Mutating a nanobody against DndE

The target is the bacterial DNA sulfur modification protein DndE: MIVKQIRLSQKAKERLSRLKSRTGINNWNVLCRWALCYSLKQGTIPANIEFGEESNLEMSWYTFTGENSEIYDSLMIAWCKKMGLETDSKTLAKYFRLNLERGISYLAGTKFITNIDDLLQLVMEG

The starting nanobody is: EVQLVESGGGVVQPGGSLRLSCAASGFTIRNQAMYWYRQAAGIERELIASILFEDLTAYVKSVKGRFTISRDNSENTMYLQMNSLRAEDTGLYYCAKPPSDDDGLLVLFGFGKAYWGQGTLVTVSS

Predicted starting complex, target first:
Amino acid sequence: MIVKQIRLSQKAKERLSRLKSRTGINNWNVLCRWALCYSLKQGTIPANIEFGEESNLEMSWYTFTGENSEIYDSLMIAWCKKMGLETDSKTLAKYFRLNLERGISYLAGTKFITNIDDLLQLVMEG
Amino acid sequence: EVQLVESGGGVVQPGGSLRLSCAASGFTIRNQAMYWYRQAAGIERELIASILFEDLTAYVKSVKGRFTISRDNSENTMYLQMNSLRAEDTGLYYCAKPPSDDDGLLVLFGFGKAYWGQGTLVTVSS
Repeated sequence: MIVKQIRLSQKAKERLSRLKSRTGINNWNVLCRWALCYSLKQGTIPANIEFGEESNLEMSWYTFTGENSEIYDSLMIAWCKKMGLETDSKTLAKYFRLNLERGISYLAGTKFITNIDDLLQLVMEG
Repeated sequence: EVQLVESGGGVVQPGGSLRLSCAASGFTIRNQAMYWYRQAAGIERELIASILFEDLTAYVKSVKGRFTISRDNSENTMYLQMNSLRAEDTGLYYCAKPPSDDDGLLVLFGFGKAYWGQGTLVTVSS
């Protein structure tokens, strides 16, 4: 597992709440999976930023990944390798959180997701 | 053994309608994330519609309002009702299922493999 517990910034939690209302996707873990996958697909390394205030939103790795825990482990390792990063546990945890927070920021802000159709359109366009 | 079999393709005039079927075996389609893709000649397979858990549906812009995805759990079959067909809708239509009983995001973003049917040809011409 990449991390035992997933914690999100207060800003990320507020953005997820907005996405939940807009898309009708009621599960935090599902929205987080969309955000992570979208960020990993961008082909860029997220900036090494500070996240600000932590929220009370947290979930276990297994809540986040559902039935695909080992696949998400392999995905993070493969992504770090592809980006020329180390694959030690510290680096994996760092870039997991950076990608998760960036993905949430993209979906809630930059990409202007207003409904579930917009999520599907993003996947189609790439 | 998981199998998906598409049917219902054919030749139709512009403005016409077709109903595609995706008969599933080896798993239960109830609450399973499932997708329709299409492939025009010389173009990569493109996502067009999804049905998620609780029958939450989403469509890309090019088909929204014209196509309707649904499923009949008693027949273990997913459908795509295609109305107001256009020449650009011509192509092979595939249904897809992710390898697990989750939302299938890894497959949508190209990080995993799906189960695919053989495709059914839709030709829209005068």

The site is mostly helical. Nanobody CDR3 covers target Trp34, Cys37 and their neighbours and reaches the loop around target Asn68, while CDR2 and nearby framework meet target Ile116 through Met124. All structures and binding effects here are computed, not measured. Numbering is sequential along each chain rather than following an antibody scheme.

The first variant changes CDR3 Asp102 to Ser and Phe109 to Leu. Asp102 hydrogen-bonds to target Asn68. Phe109 sits among target Trp34, Cys37, Tyr38, Lys41 and Val123, with its backbone hydrogen-bonded to that lysine. The pair is predicted to bind more weakly than the starting design, which remains the incumbent. No reliable pose emerges, and this variant cannot separate the two effects.

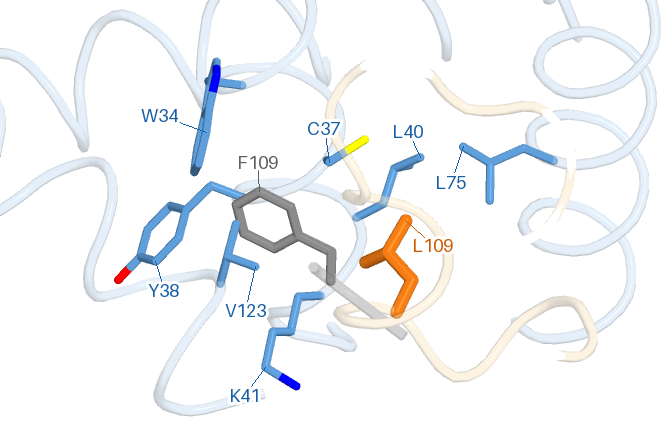
Phe109 to Leu, with the old side chain gray, the new one orange, and target residues including Trp34, Tyr38 and Lys41 blue. In every panel, a dashed line is a polar contact in that particular model; the description keeps to bonds found in a majority of the models.

Next comes Phe109 to Leu alone, removing the ring beside target Trp34 and Tyr38. Predicted binding is again weaker, with no dependable pose. This mutation is therefore enough to do harm, probably because leucine cannot fill the space as a broad aromatic ring does.

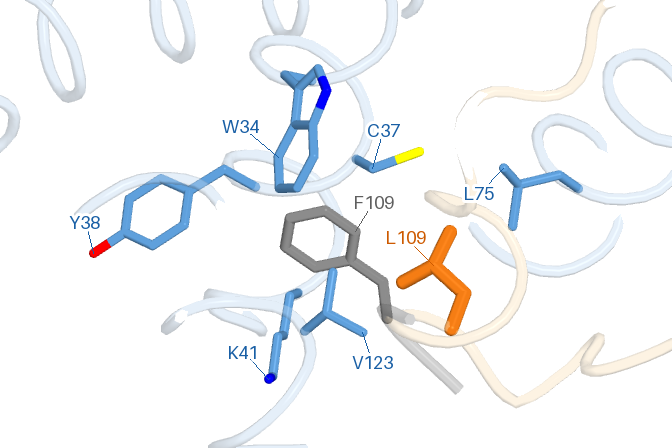
Phe109 to Leu among target Trp34, Cys37, Tyr38 and Val123.

Another variant combines Ala58 to Tyr in CDR2 with Phe111 to Trp in CDR3. Ala58 touches target Ile116 and Leu120, and Phe111 lies against target Cys37, Leu40, Lys41 and Leu75. It is predicted to bind far more weakly and cannot be placed with confidence. Both side chains grow, so crowding at either position is plausible.

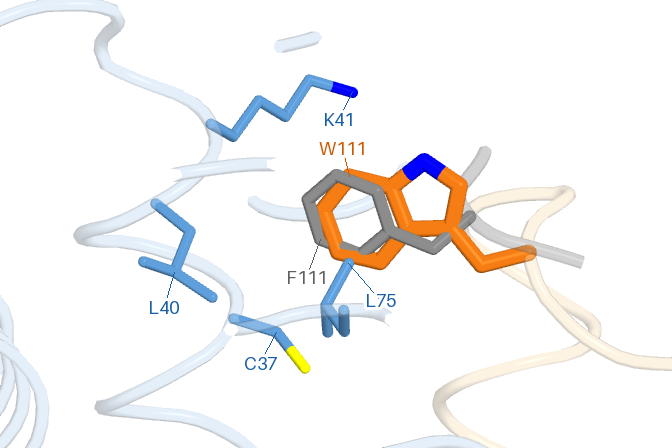
Phe111 to Trp beside target Cys37, Leu40, Lys41 and Leu75.

In CDR3, Val107 to Ala is paired with Phe111 to Leu. Val107 has no consistent target contact, whereas Phe111 occupies the patch by target Leu40 and Leu75. The variant is expected to bind more weakly, and its pose is uncertain. Lost ring packing may be responsible, though the valine could also help shape the loop.

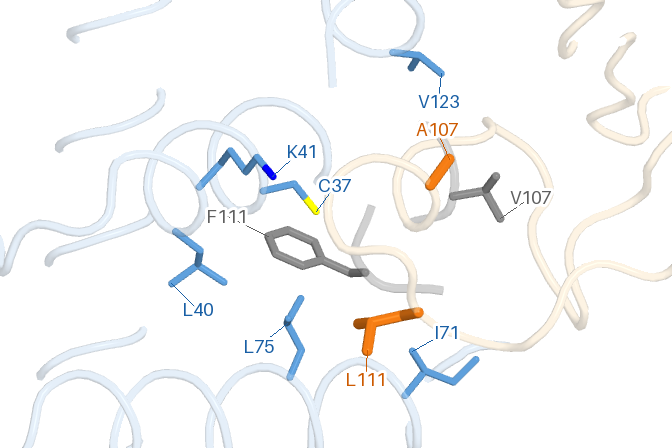
Phe111 to Leu and Val107 to Ala, with target Cys37, Leu40, Ile71 and Leu75.

The next mutations are Ala58 to Gly, at the CDR2 contact with target Ile116 and Leu120, and Leu105 to Ile, where CDR3 meets target Arg33 and Trp34. This variant is predicted to bind more tightly and becomes the incumbent, carrying both forward. Gly58 only grazes target Ile116, Asp117 and Leu120, while Ile105 keeps leucine's partners and adds target Cys37. Isoleucine's branching may fit better, or glycine may give CDR2 room to settle.

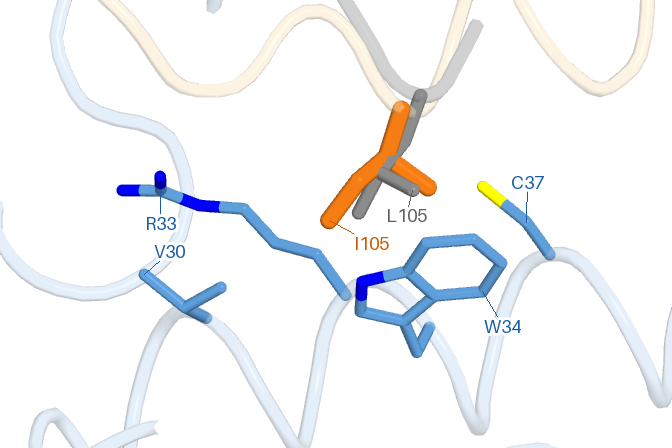
Leu105 to Ile near target Val30, Arg33, Trp34 and Cys37.

Leu108 to Tyr changes a CDR3 residue that now rests against target Trp34 and Val123. Modelled binding is far weaker, with no trustworthy pose. A rigid ring with a polar tip may be hard to accommodate in this nonpolar spot.

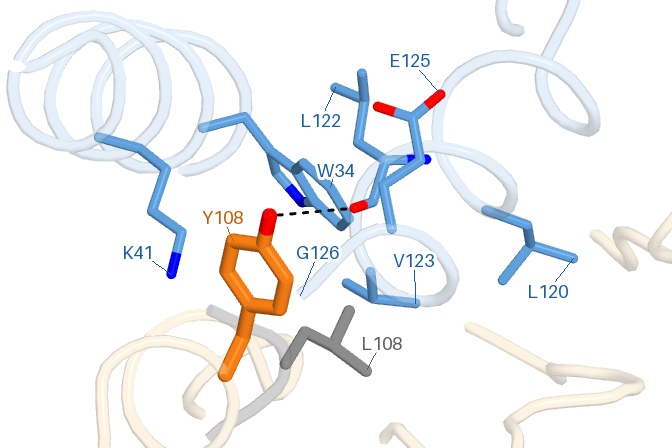
Leu108 to Tyr with target Trp34, Lys41, Leu120 and Val123.

Leu56 to Val shortens a CDR2 side chain touching target Ile25 and Ile116. The result is predicted to bind more tightly, and Val56 joins the incumbent. The pose shifts, setting the valine against target Ile116, Asp117 and Leu120. Nanobody Leu47 and Ser50 trade their earlier contacts for target Met124, and nanobody Leu52 reaches target Trp34. The compact side chain seems to let this whole face seat better.

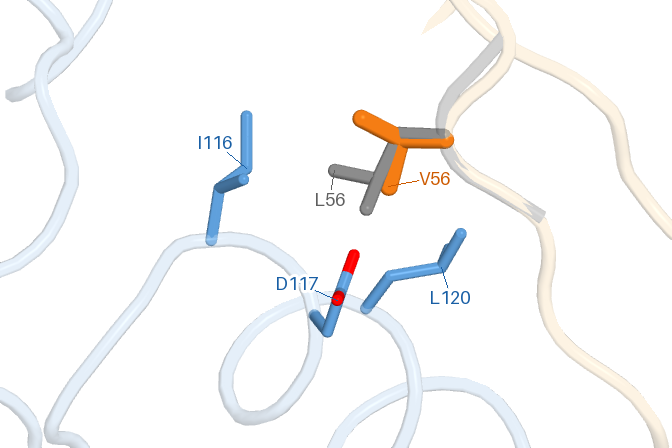
Leu56 to Val by target Ile116, Asp117 and Leu120, with the old binder laid onto the new pose.

Back in CDR3, Ile105 to Arg accompanies Phe109 to Trp. Both old residues touch target Trp34 and Cys37, and Ile105 also meets target Arg33. The pair is predicted to bind much more weakly. In a shifted pose, Arg105 lies against the like-charged target Lys41, Trp109 merely brushes target Trp34, and the contacts just gained by nanobody Leu47, Ser50 and Leu52 disappear. Charge repulsion and an oversized ring could each contribute.

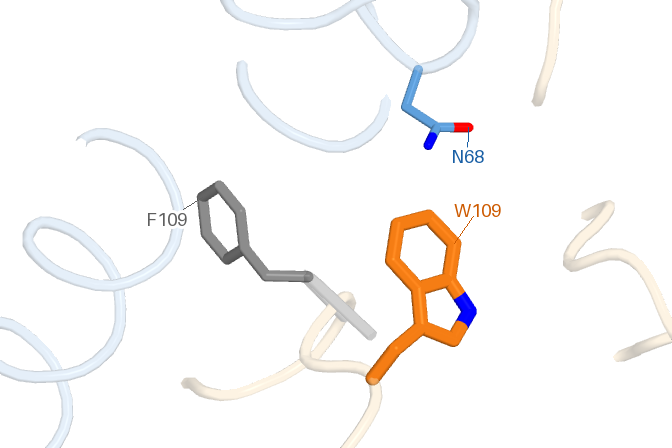
Phe109 to Trp with target Asn68, the old binder superimposed on the new pose.

Tyr59 to Leu in CDR2 comes with Asp101 to Glu in CDR3. The Tyr59 backbone hydrogen-bonds to target Gln121, and Asp101 has only glancing contact with target Glu67. Computed binding is far weaker. The pose moves, the Leu59 backbone bonds to target Asp117 instead, and Glu101 finds no lasting partner. Nanobody Glu46 and Val60 replace Leu47 and Ser50 against target Met124, and nanobody Leu52 leaves target Trp34. This reseating may be the cost, but neither mutation is tested alone.

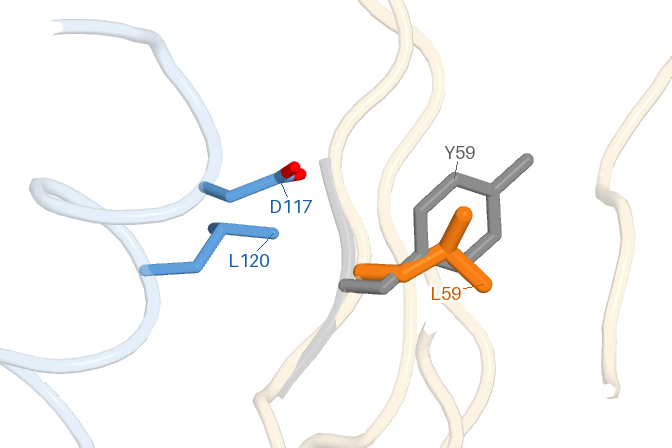
Tyr59 to Leu near target Asp117 and Leu120, with the old binder overlaid on the new pose.

Val56 to Ile adds a carbon where CDR2 meets target Ile116, Asp117 and Leu120. It is predicted to bind far more weakly than the incumbent. Of those partners, Ile56 retains only Ile116. Since valine also outperforms leucine, size appears to matter here more than branching alone.

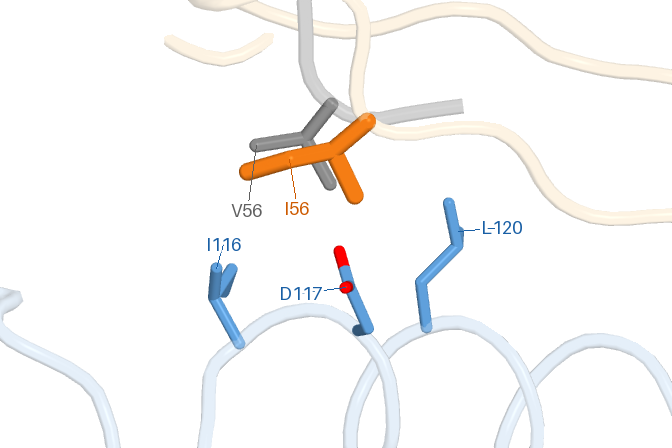
Val56 to Ile beside target Ile116, Asp117 and Leu120.

Leu108 to Ser and Phe111 to Leu are then made together in CDR3. Leu108 by now contacts target Trp34, Leu120, Val123 and Met124, while Phe111 still covers target Cys37, Leu40, Lys41 and Leu75. Predicted binding is about the same, and the incumbent stays. The pose, however, is different: Ser108 touches target Cys37 and hydrogen-bonds to target Tyr72, and Leu111 meets target Val123. The new arrangement may compensate for lost packing, so it says little about tolerance in the incumbent's pose.

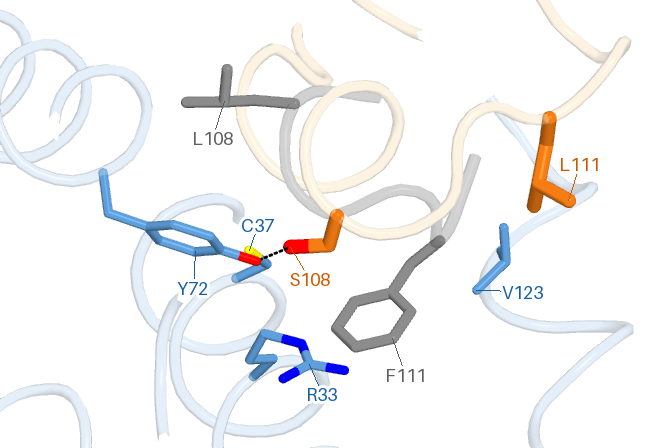
Leu108 to Ser and Phe111 to Leu with target Arg33, Cys37, Tyr72 and Val123, the old binder laid onto the new pose.

Leu108 to Met puts an unbranched chain at the same CDR3 contact with target Trp34, Leu120, Val123 and Met124. This variant is expected to bind much more weakly. Met108 loses target Met124 but keeps the rest. Elsewhere, nanobody Ser50 gains target Leu120 and nanobody Phe53 loses target Ile116. Leucine's shape may fit better, though these modest changes do not fully explain so large a drop.

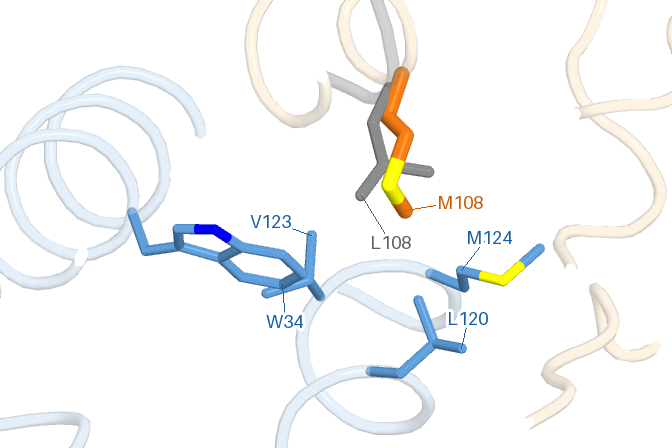
Leu108 to Met among target Trp34, Leu120, Val123 and Met124.

Gly104 to Tyr adds a side chain at a CDR3 position with no persistent target contact. The variant is predicted to bind more tightly and takes over as incumbent. Tyr104 lies against target Trp34. Nanobody Asp102 takes over the salt bridge to target Arg33 from nanobody Asp103, and exchanges its hydrogen bond to target Asn68 for one to the backbone of target Glu67, near that residue's like charge. Added aromatic packing is a likely benefit, and the polar rearrangement may contribute.

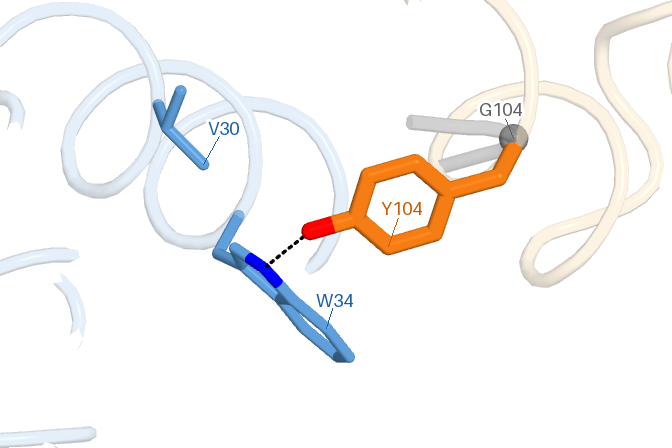
Gly104 to Tyr beside target Val30 and Trp34.

On this background, Leu108 to Ser is made alone, replacing the CDR3 side chain between target Trp34, Leu120, Val123 and Met124. Predicted binding is far weaker. Serine scarcely reaches target Leu120 and Val123, and the pose shifts. Nanobody Val56 loses target Leu120, and the nanobody Tyr59 backbone loses its bond to target Gln121. Leucine probably anchors this pose, and here no alternative arrangement seems to make up for its removal.

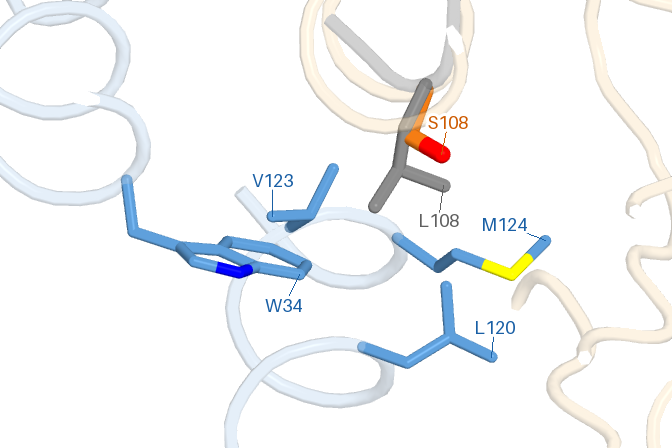
Leu108 to Ser with target Trp34, Leu120, Val123 and Met124.

Asp103 to Thr is combined with Leu106 to Tyr, both in CDR3. Asp103 now hydrogen-bonds to target Asn68, and Leu106 nestles against target Asn68, Ile71 and Tyr72. The variant is predicted to bind more weakly. It adopts a different pose in which neither new residue holds a stable target contact. The lost hydrogen bond, the bulkier ring or both could be responsible.

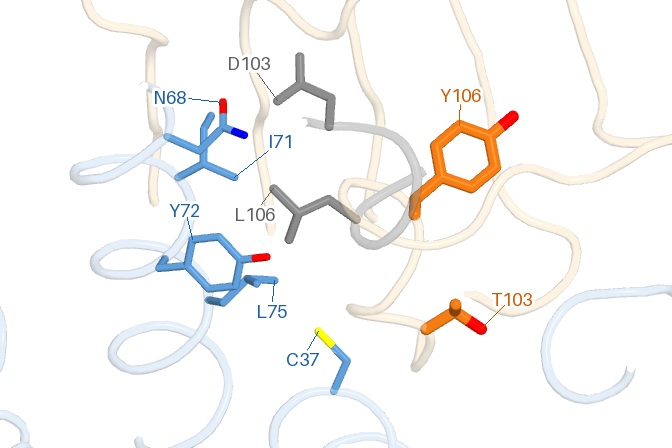
Leu106 to Tyr and Asp103 to Thr, with target Asn68, Ile71 and Tyr72.

The best design overall carries Leu56 to Val, Ala58 to Gly, Gly104 to Tyr and Leu105 to Ile. It is predicted to bind far more tightly than the start, with a confidently modelled interface.

Its sequence is: EVQLVESGGGVVQPGGSLRLSCAASGFTIRNQAMYWYRQAAGIERELIASILFEDVTGYVKSVKGRFTISRDNSENTMYLQMNSLRAEDTGLYYCAKPPSDDDYILVLFGFGKAYWGQGTLVTVSS

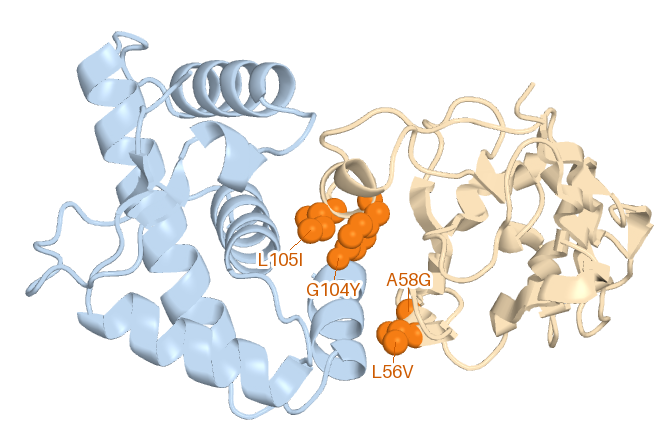
The whole final complex, with the target pale blue, the binder pale orange and side chains that differ from the start as orange spheres.

Against DndE, the predictions favor a closely fitted hydrophobic CDR3 around target Trp34 and Cys37. On the nanobody, that means an aromatic Tyr104, Phe rather than Leu at 109, and Leu108 spanning from target Trp34 to the helix bearing Leu120 and Met124. In CDR2 they favor a compact Val56 against that helix. Nanobody Gly58 and Ile105 are supported only as a pair, and the case for keeping Leu106 and Phe111 also rests on paired mutations. Around this core, the model has nanobody Asp102 and Asp103 engaging target Arg33 and Asn68, and nanobody Lys64 forming a salt bridge with target Glu125.

The predictions disfavor Leu or Ile at nanobody position 56 and, as single mutations, Tyr, Met or Ser at 108. Less directly, they argue against Trp at 109 or 111 and a positive charge at 105, near target Arg33 and Lys41. Extra bulk appears useful where it makes a new contact, as at 104, while the positions already packed seem to call for the size and shape that fit.